Nanobody variants against a protease inhibitor I42 family protein

The starting design is a 119-residue nanobody (VHH) that sits against a surface made mostly of β-strands on its target, a protease inhibitor I42 family protein from Pseudomonadota. All structures and binding effects here are computed, not measured.

Target sequence, possibly one domain of the protein: MLIVSVGVPFDVPLNSTPTTGYLWELPSSPVGVELLGSDFKQGPAAAMGDGGTQVFHLRANTSGSYKLNFQLKRRWESTPIETMEVEVKTRN

Starting binder sequence: EVQLVESGGGLVQPGGSLRLSCAASGFTFDEYSMSWVRQAPGKGLEWVATIFSSGRISDYVDSVKGRFTISRDNAKKSLYLQMNSLRAEDTAVYYCAKQRKYGGDYESRGQGTLVTVSS

The predicted pose of the binder on its target:
């Protein structure tokens, strides 16, 4: 569970292997949480063609508790092979 | 050892401009989101702006939007804050902050640089 401040951006890094076509997606952001964008950072072994980190950049605009449900899937597939739930709570 | 060293603060009149710099060392600078935070006299810390690791995406507290610009140079391991149209309420010690890779809390910040906006 992450503790964040209202109005202050936070990051969620998720490991992925984009050369396989599998990428994390956040299909919908909870009401009160804004997805600002994402970056991809290749790991040290990236010269071998695989692996790295997707970093999602978010902000909670309203005080509360939220669940971010990420899905690992290929774009052409409807069913994810993995999901990840990240709980976020704003500090008082 | 992580080191963050701010510079560029000073005394300026309302409506003026300053450019703050932060020299970073001791970590892989381009892997981290970086922030400016400030502390006005007798007040708590206030988040000012964040620039994400690639340098392509940034975000600001509403009170400085349109006046302040955050930027970074990953090759020089440096963070900047261009402050225009300064107001008395911008008076504070400004800190360069290294953000956690996971979450929004700051792992490290520098000693700060004082900005005073006064007639």
């Amino acid at each position: 569970m992450l503790i964040v401040s209202v109005g202050v951006p936070f990051d969620v890094p998720l490991n992925s292997t984009p050369t396989t076509g599998y990428l994390w997606e956040l299909p919908s952001s909870p009401v009160g949480v804004e997805l600002l964008g994402s970056d991809f950072k290749q790991g040290p072994a990236a010269a071998m063609g695989d692996g790295g980190t997707q970093v999602f950049h978010l902000r909670a605009n309203t005080s509360g508790s939220y669940k971010l449900n990420f899905q690992l899937k290929r774009r052409w597939e409807s069913t994810p092979i993995e999901t990840m739930e990240v709980e976020v709570k704003t500090r008082n | 050892e992580v080191q963050l060293v701010e510079s560029g603060g000073g005394l300026v009149q309302p409506g003026g401009s300053l450019r703050l710099s932060c020299a970073a060392s001791g970590f892989t600078f381009d892997e981290y989101s970086m922030s400016w935070v400030r502390q006005a006299p007798g007040k708590g810390l206030e988040w000012v702006a964040t620039i994400f690791s690639s340098g392509r995406i940034s975000d600001y507290v509403d009170s400085v939007k349109g006046r302040f610009t955050i930027s970074r140079d990953n090759a020089k391991k440096s963070l900047y804050l261009q402050m225009n149209s300064l107001r008395a309420e911008d008076t504070a010690v400004y800190y360069c902050a290294k953000q956690r890779k996971y979450g929004g809390d700051y792992e490290s910040r520098g000693q700060g640089t004082l900005v005073t906006v006064s007639s």

Residues are numbered sequentially along each chain, not by an antibody scheme. In the binder's CDR1, Asp30 forms a salt bridge with target Lys41, Glu31 rests against that lysine, and Ser33 hydrogen-bonds to target Asp11. Framework Trp47 covers the target loop of Gly7, Val8 and Pro9.

In CDR2, Phe52 lies against target Pro9, Leu36 and His57, Ser54 hydrogen-bonds to target Asp39, and Ile57 meets target Gly37. Binder Asp59 touches target Pro9 and Leu36 and pairs with target Arg59. In CDR3, Gln99 hydrogen-bonds to the backbone of target Pro9, and Tyr102 contacts target Leu2, Val12 and Pro13. Binder Gly103 shares a main-chain hydrogen bond with target Asp11, and binder Asp105 pairs with target Arg91.

Each candidate is made from the working design, the best sequence so far, and is compared with it.

1. The F52L/G103K variant's predicted affinity sinks far below that of the starting design. The model finds no reliable placement for it, so the new contacts are unknown. Leucine removes the aromatic ring beside target Pro9, Leu36 and His57, while lysine adds a long side chain where the binder's backbone meets target Asp11. Altered packing or crowding could be responsible, and the two substitutions cannot be separated.

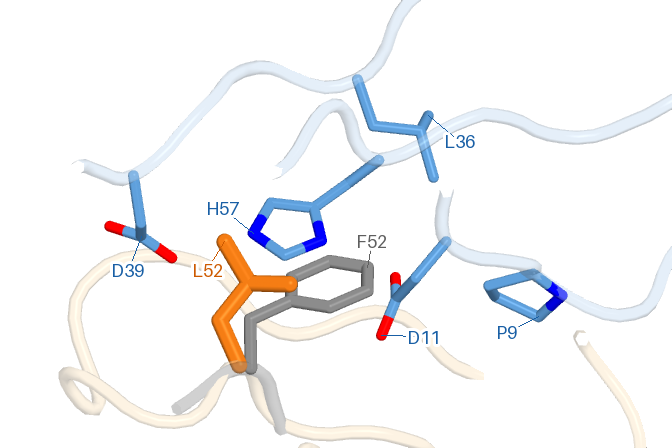
F52L is overlaid on the earlier design's pose, with the old side chain in gray, the new one in orange, and target Pro9, Asp11, Leu36, Asp39 and His57 in blue. Dashes in these pictures mark polar contacts in a single prediction; the text counts only contacts that most of the models share.

2. D30E/D105Y is predicted to be strongly detrimental to binding relative to the working design. Both original aspartates form salt bridges, to target Lys41 and Arg91 respectively. Glutamate keeps the charge but holds it farther out, whereas tyrosine replaces it with a bulky neutral ring. Disturbed charge pairing is a plausible cause, though there is no dependable structure of the variant to confirm it.

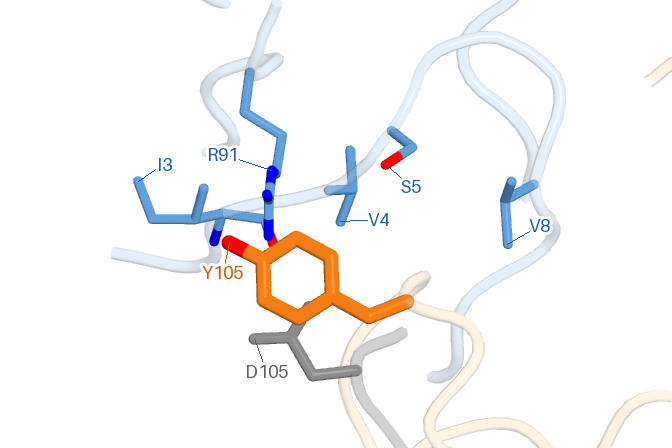
D105Y is shown with target Ile3, Val4, Ser5, Val8 and Arg91.

3. Introduced into the binder, T50F/S54K gives a computed affinity that is severely compromised. Binder Thr50 only grazes target Pro9, but a light contact need not mean there is room for a phenyl ring. Binder Ser54 hydrogen-bonds to target Asp39, and lysine, despite its complementary charge, may be too long to take over. The variant's binding mode is unresolved, and either substitution could be at fault.

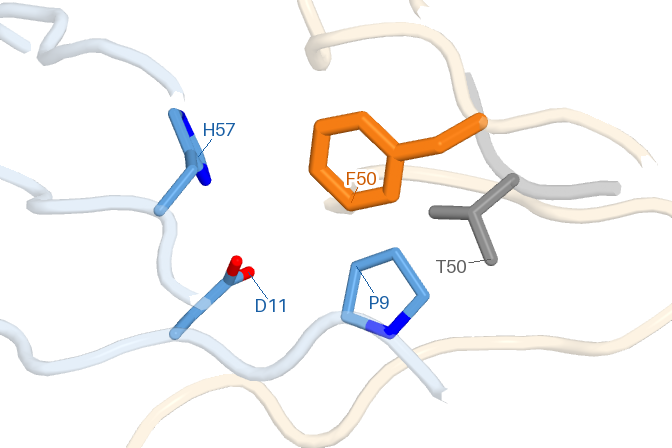
T50F appears beside target Pro9, Asp11 and His57.

4. The modelled affinity of the E31D/F52P variant, set against the working design, comes out far behind. Aspartate shortens the side chain that rests on target Lys41. Proline gives up the aromatic contact with target Pro9, Leu36 and His57, and it also restricts the backbone and removes an amide hydrogen. Distortion of CDR2 is a reasonable guess, but no convincing complex emerges and neither change is tested alone.

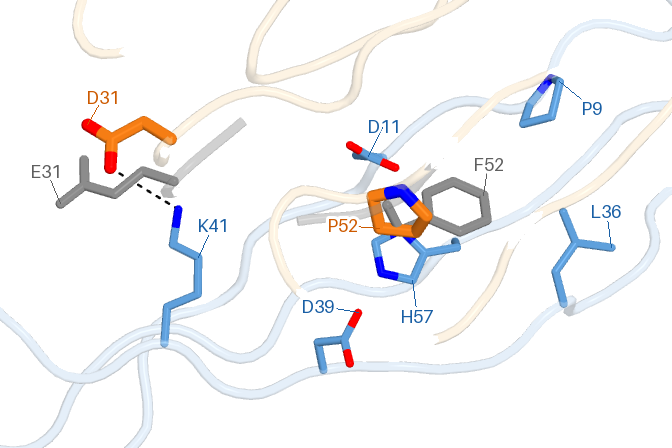
E31D/F52P is drawn with target Pro9, Leu36, Lys41 and His57 among the surrounding residues.

5. If D30L is engineered into this binder, the target is expected to find it a much looser partner. Leucine is branched like aspartate but cannot form the salt bridge with target Lys41, and the model no longer places the binder with confidence. This single substitution suggests that a negative charge, or at least a polar group, matters at this position.

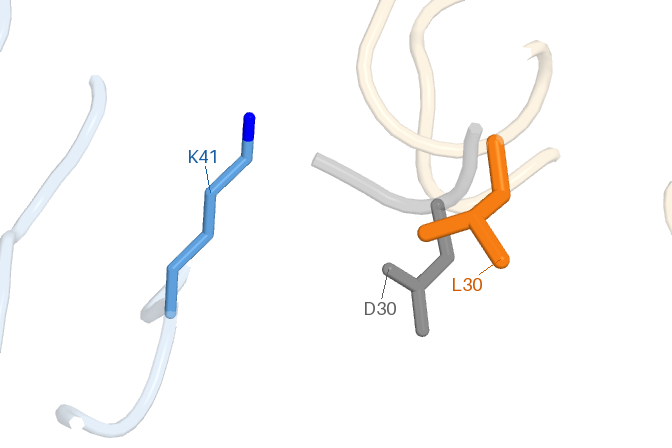
D30L is shown next to target Lys41.

6. The I57Y/R100N variant's predicted affinity falls far below that of the working design. Binder Ile57 lies against target Gly37, where the lack of a side chain lets it approach the strand closely, and tyrosine may be too large for that fit. Binder Arg100 only brushes target Asp11, so asparagine has little direct contact to lose, though it could affect the loop's shape. Without a settled pose, the cause stays open.

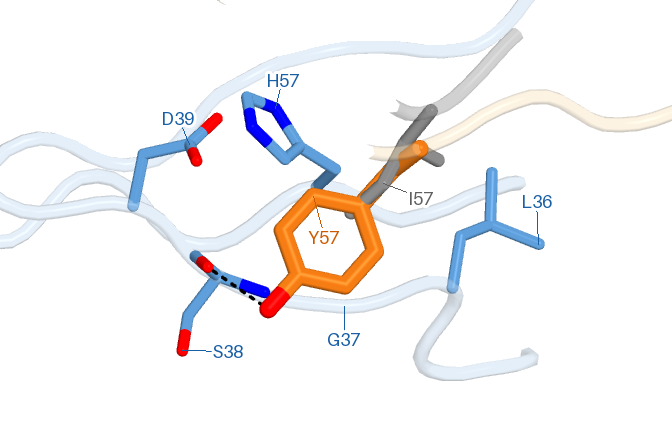
I57Y is seen with target Leu36, Gly37, Ser38, Asp39 and His57.

7. Q99G/Y102V is expected to be highly detrimental to binding. Glycine removes the side chain of a residue that hydrogen-bonds to the backbone of target Pro9, and it may make CDR3 more flexible. Valine offers less surface than tyrosine to target Leu2, Val12 and Pro13. The modelled complex is too uncertain to apportion the loss, and the starting sequence remains the working design.

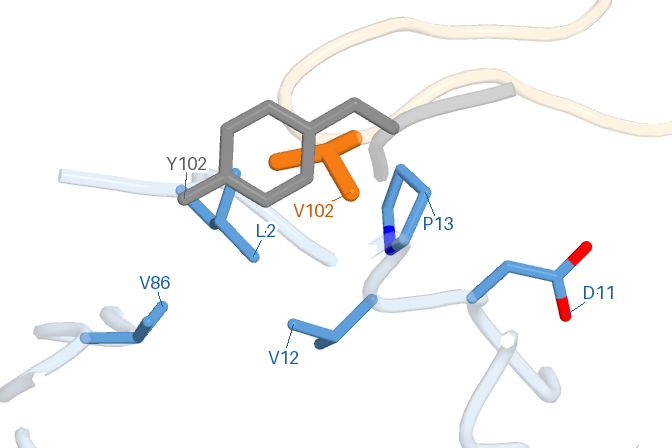
Y102V is shown with target Leu2, Asp11, Val12, Pro13 and Val86.

8. Introduced into the binder, T28A/Y102T gives a predicted affinity that is improved. Binder position 28 has no persistent target contact as either threonine or alanine. Binder Thr102 keeps the contacts with target Leu2 and Pro13 but lets go of Val12, and binder Gln99 gains a hydrogen bond to target Asp11. The smaller residue may let CDR3 settle more favorably, although neither substitution can be credited alone. Since threonine and valine are similar in shape, suspicion in the previous candidate shifts toward Q99G. T28A/Y102T is carried forward.

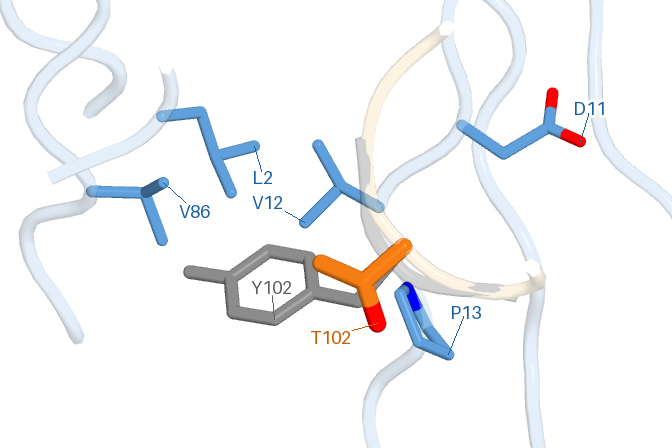
Y102T is shown with target Leu2, Asp11, Val12, Pro13 and Val86.

9. The computed affinity of the F52V/R100A variant, set against the updated working design, comes out ahead. Binder Val52 retains only target His57 of the phenylalanine's partners, and binder Ala100 loses the arginine's faint contact with target Asp11. Nearby, binder Thr50 now presses on target Pro9, and target Leu36 is met by binder Ile57 instead of Asp59. Removing bulk may allow these neighbors to fit better, though the gain belongs to the pair of substitutions. An aromatic ring at position 52 is evidently dispensable in this setting, and both changes join the working design.

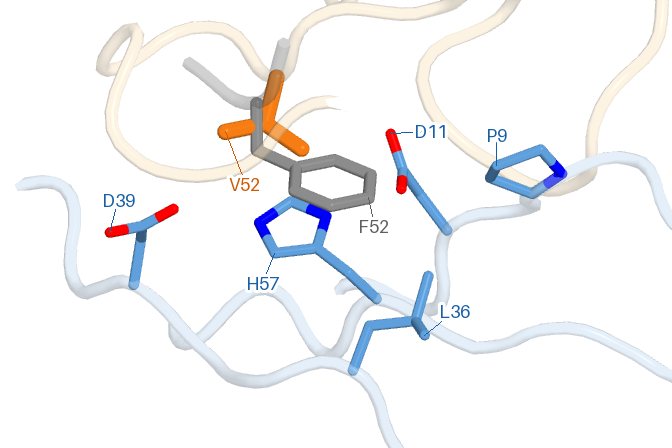
F52V appears among target Pro9, Asp11, Leu36, Asp39 and His57.

10. With R56F engineered into the binder, the target is predicted to find it a far looser partner. In the working design, binder Arg56 hydrogen-bonds to the backbone of target Ser38 and forms a salt bridge with target Asp39. The variant has no well-defined pose. Phenylalanine can make neither interaction, but the penalty could also come from putting a rigid, nonpolar ring in polar surroundings.

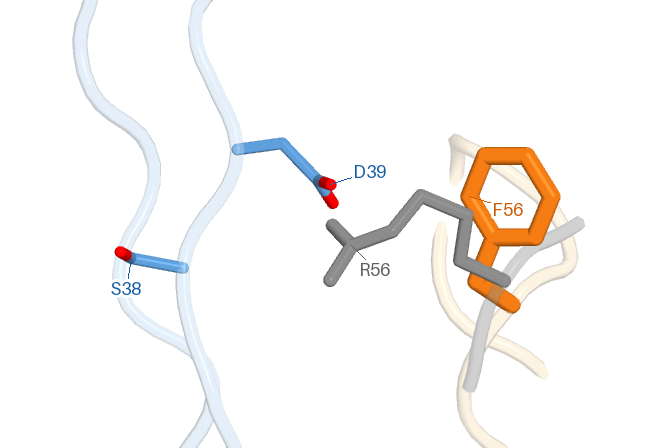
R56F is drawn beside target Ser38 and Asp39.

11. The S33R variant's modelled affinity drops far below that of the working design. Binder Ser33 hydrogen-bonds to target Asp11, so arginine might seem to offer a salt bridge, yet no credible complex results. A gap that serine can span is probably too narrow for arginine. Complementary charge helps only when the side chain fits.

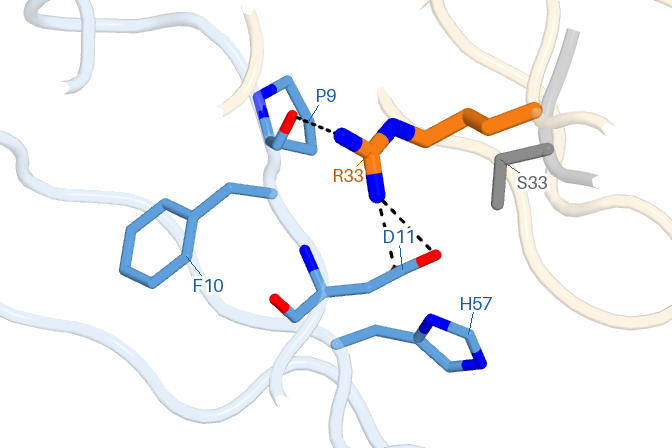
S33R is shown with target Pro9, Phe10, Asp11 and His57.

12. D59P is predicted to be very detrimental to binding relative to the working design. Binder Asp59 rests against target Pro9 and forms a salt bridge with target Arg59. Proline removes the charge and may also disrupt the binder's backbone at the end of CDR2. Either effect could explain why the model cannot seat this variant reliably.

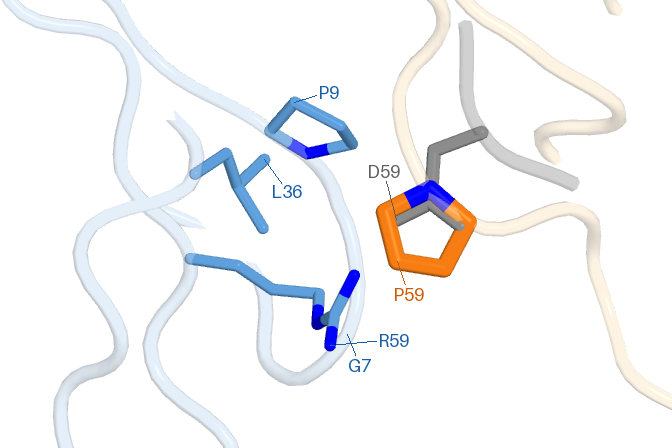
D59P is overlaid on the earlier design's pose, with target Gly7, Pro9, Leu36 and Arg59.

13. Placed in the binder, S53L gives an improved computed affinity. Binder Ser53 scarcely reaches target Lys41, whereas leucine packs against target Asp39 and Val55. A backbone hydrogen bond between binder Asp30 and target Lys41 is lost, although their salt bridge remains. The added packing, particularly against the nonpolar valine, appears to outweigh that loss. S53L is kept in the working design.

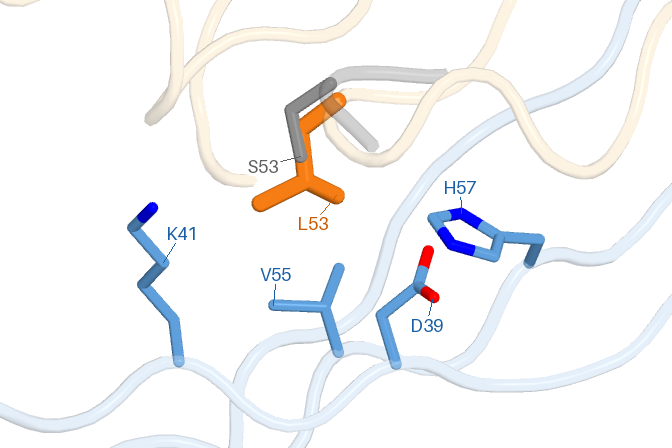
S53L is seen with target Asp39, Lys41, Val55 and His57.

14. The predicted affinity of the L53Y/I57F variant comes out far behind that of the working design. Binder Leu53 fits against target Asp39 and Val55, and binder Ile57 against target Leu36 and Gly37. Larger, flatter rings may hold CDR2 away from these strands, though the new contacts cannot be established. Both candidates with an aromatic residue at position 57 fare badly, but each carries a second substitution.

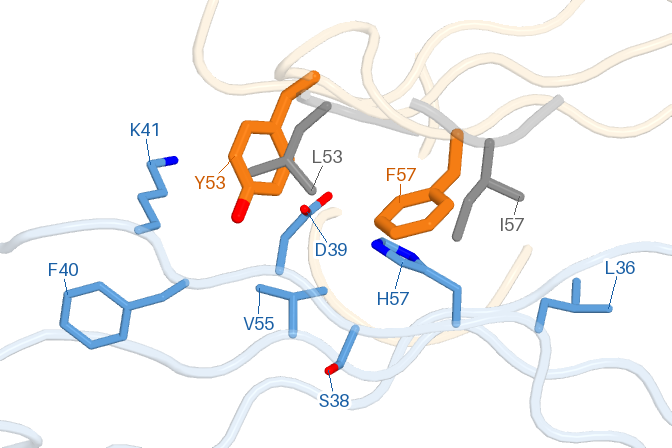
L53Y/I57F is drawn with target residues including Leu36, Asp39, Lys41, Val55 and His57.

15. If T50D is built into this binder, the target is expected to find it a much weaker partner. Binder Thr50 sits against the nonpolar ring of target Pro9. Aspartate would bring a charge to that contact, and the cost of stripping water from it may explain the loss. The variant's orientation on the target is left uncertain.

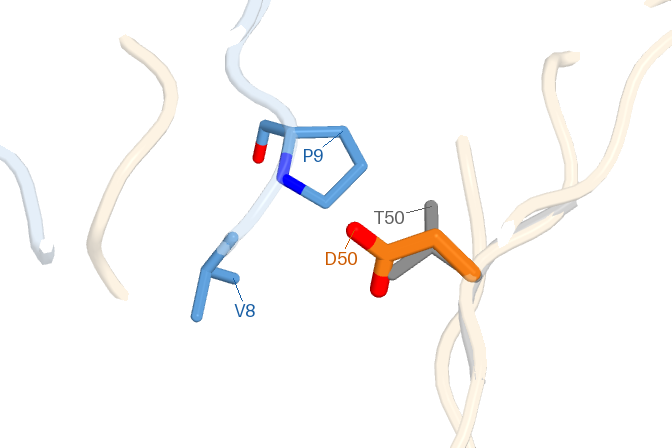
T50D is overlaid on the earlier design's pose, beside target Val8 and Pro9.

16. The R56K variant's predicted affinity stays about level with that of the working design. Binder Arg56 forms a salt bridge with target Asp39, while lysine makes only glancing contact with it. The bridge itself therefore seems dispensable. Taken with R56F, this suggests that the position suits a flexible, positively charged side chain even without close pairing. The working design keeps arginine.

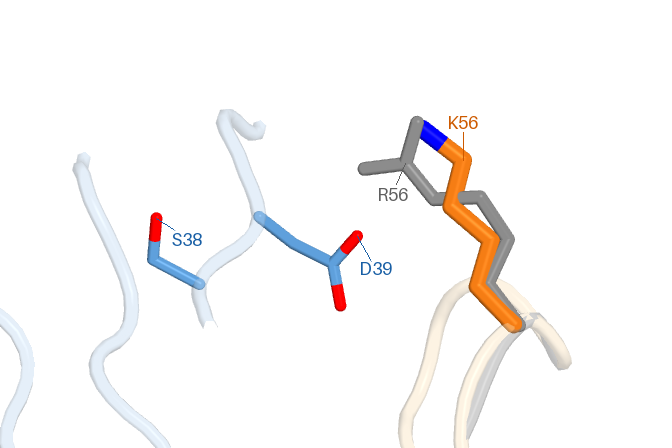
R56K is drawn beside target Ser38 and Asp39.

The best design of the series carries T28A/F52V/S53L/R100A/Y102T. Its predicted binding is far better than that of the starting design, and its interface is modelled with confidence.

Final binder sequence: EVQLVESGGGLVQPGGSLRLSCAASGFAFDEYSMSWVRQAPGKGLEWVATIVLSGRISDYVDSVKGRFTISRDNAKKSLYLQMNSLRAEDTAVYYCAKQAKTGGDYESRGQGTLVTVSS

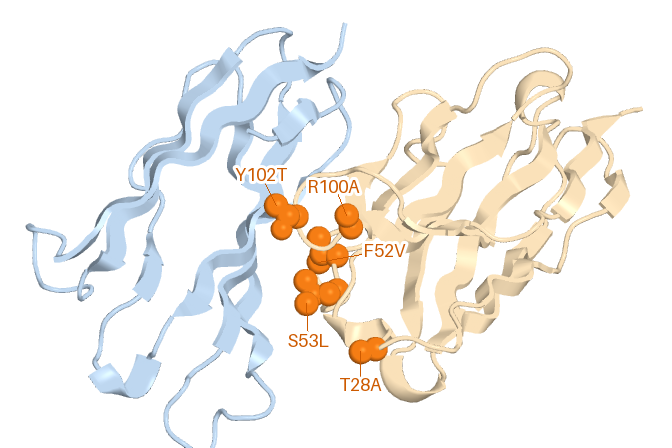
The whole final complex is shown with the target in pale blue, the binder in pale orange, and the side chains that differ from the start as orange spheres.

Against this target, the predictions favor compact packing supported by well-placed polar groups. Binder Trp47 and Thr50 cover the target loop around Pro9. The aliphatic binder residues Val52, Leu53 and Ile57 meet the target's strands at His57, at Asp39 and Val55, and at Leu36 and Gly37, respectively. Of the retained substitutions, only leucine at position 53 shows a predicted benefit in isolation, while the smaller residues at 28, 52, 100 and 102 are favored as members of pairs.

The favored polar arrangement keeps aspartates at binder positions 30, 59 and 105, opposite target Lys41, Arg59 and Arg91. Target Asp11 takes hydrogen bonds from binder Ser33, Gln99 and the Gly103 backbone, while binder Thr102 rests nearby on target Leu2 and Pro13. Target Asp39 is met by binder Ser54 and Arg56, with lysine an acceptable alternative at 56.

The clearest things to avoid in the binder are a hydrophobic residue at 30, a long side chain at 33, a negative charge at 50, a nonpolar ring at 56 and proline at 59. With less certainty, because the evidence comes from paired substitutions, the predictions also disfavor aromatic residues at 50, 53, 57 and 105, proline at 52, glycine at 99, and lysine at 54 or 103.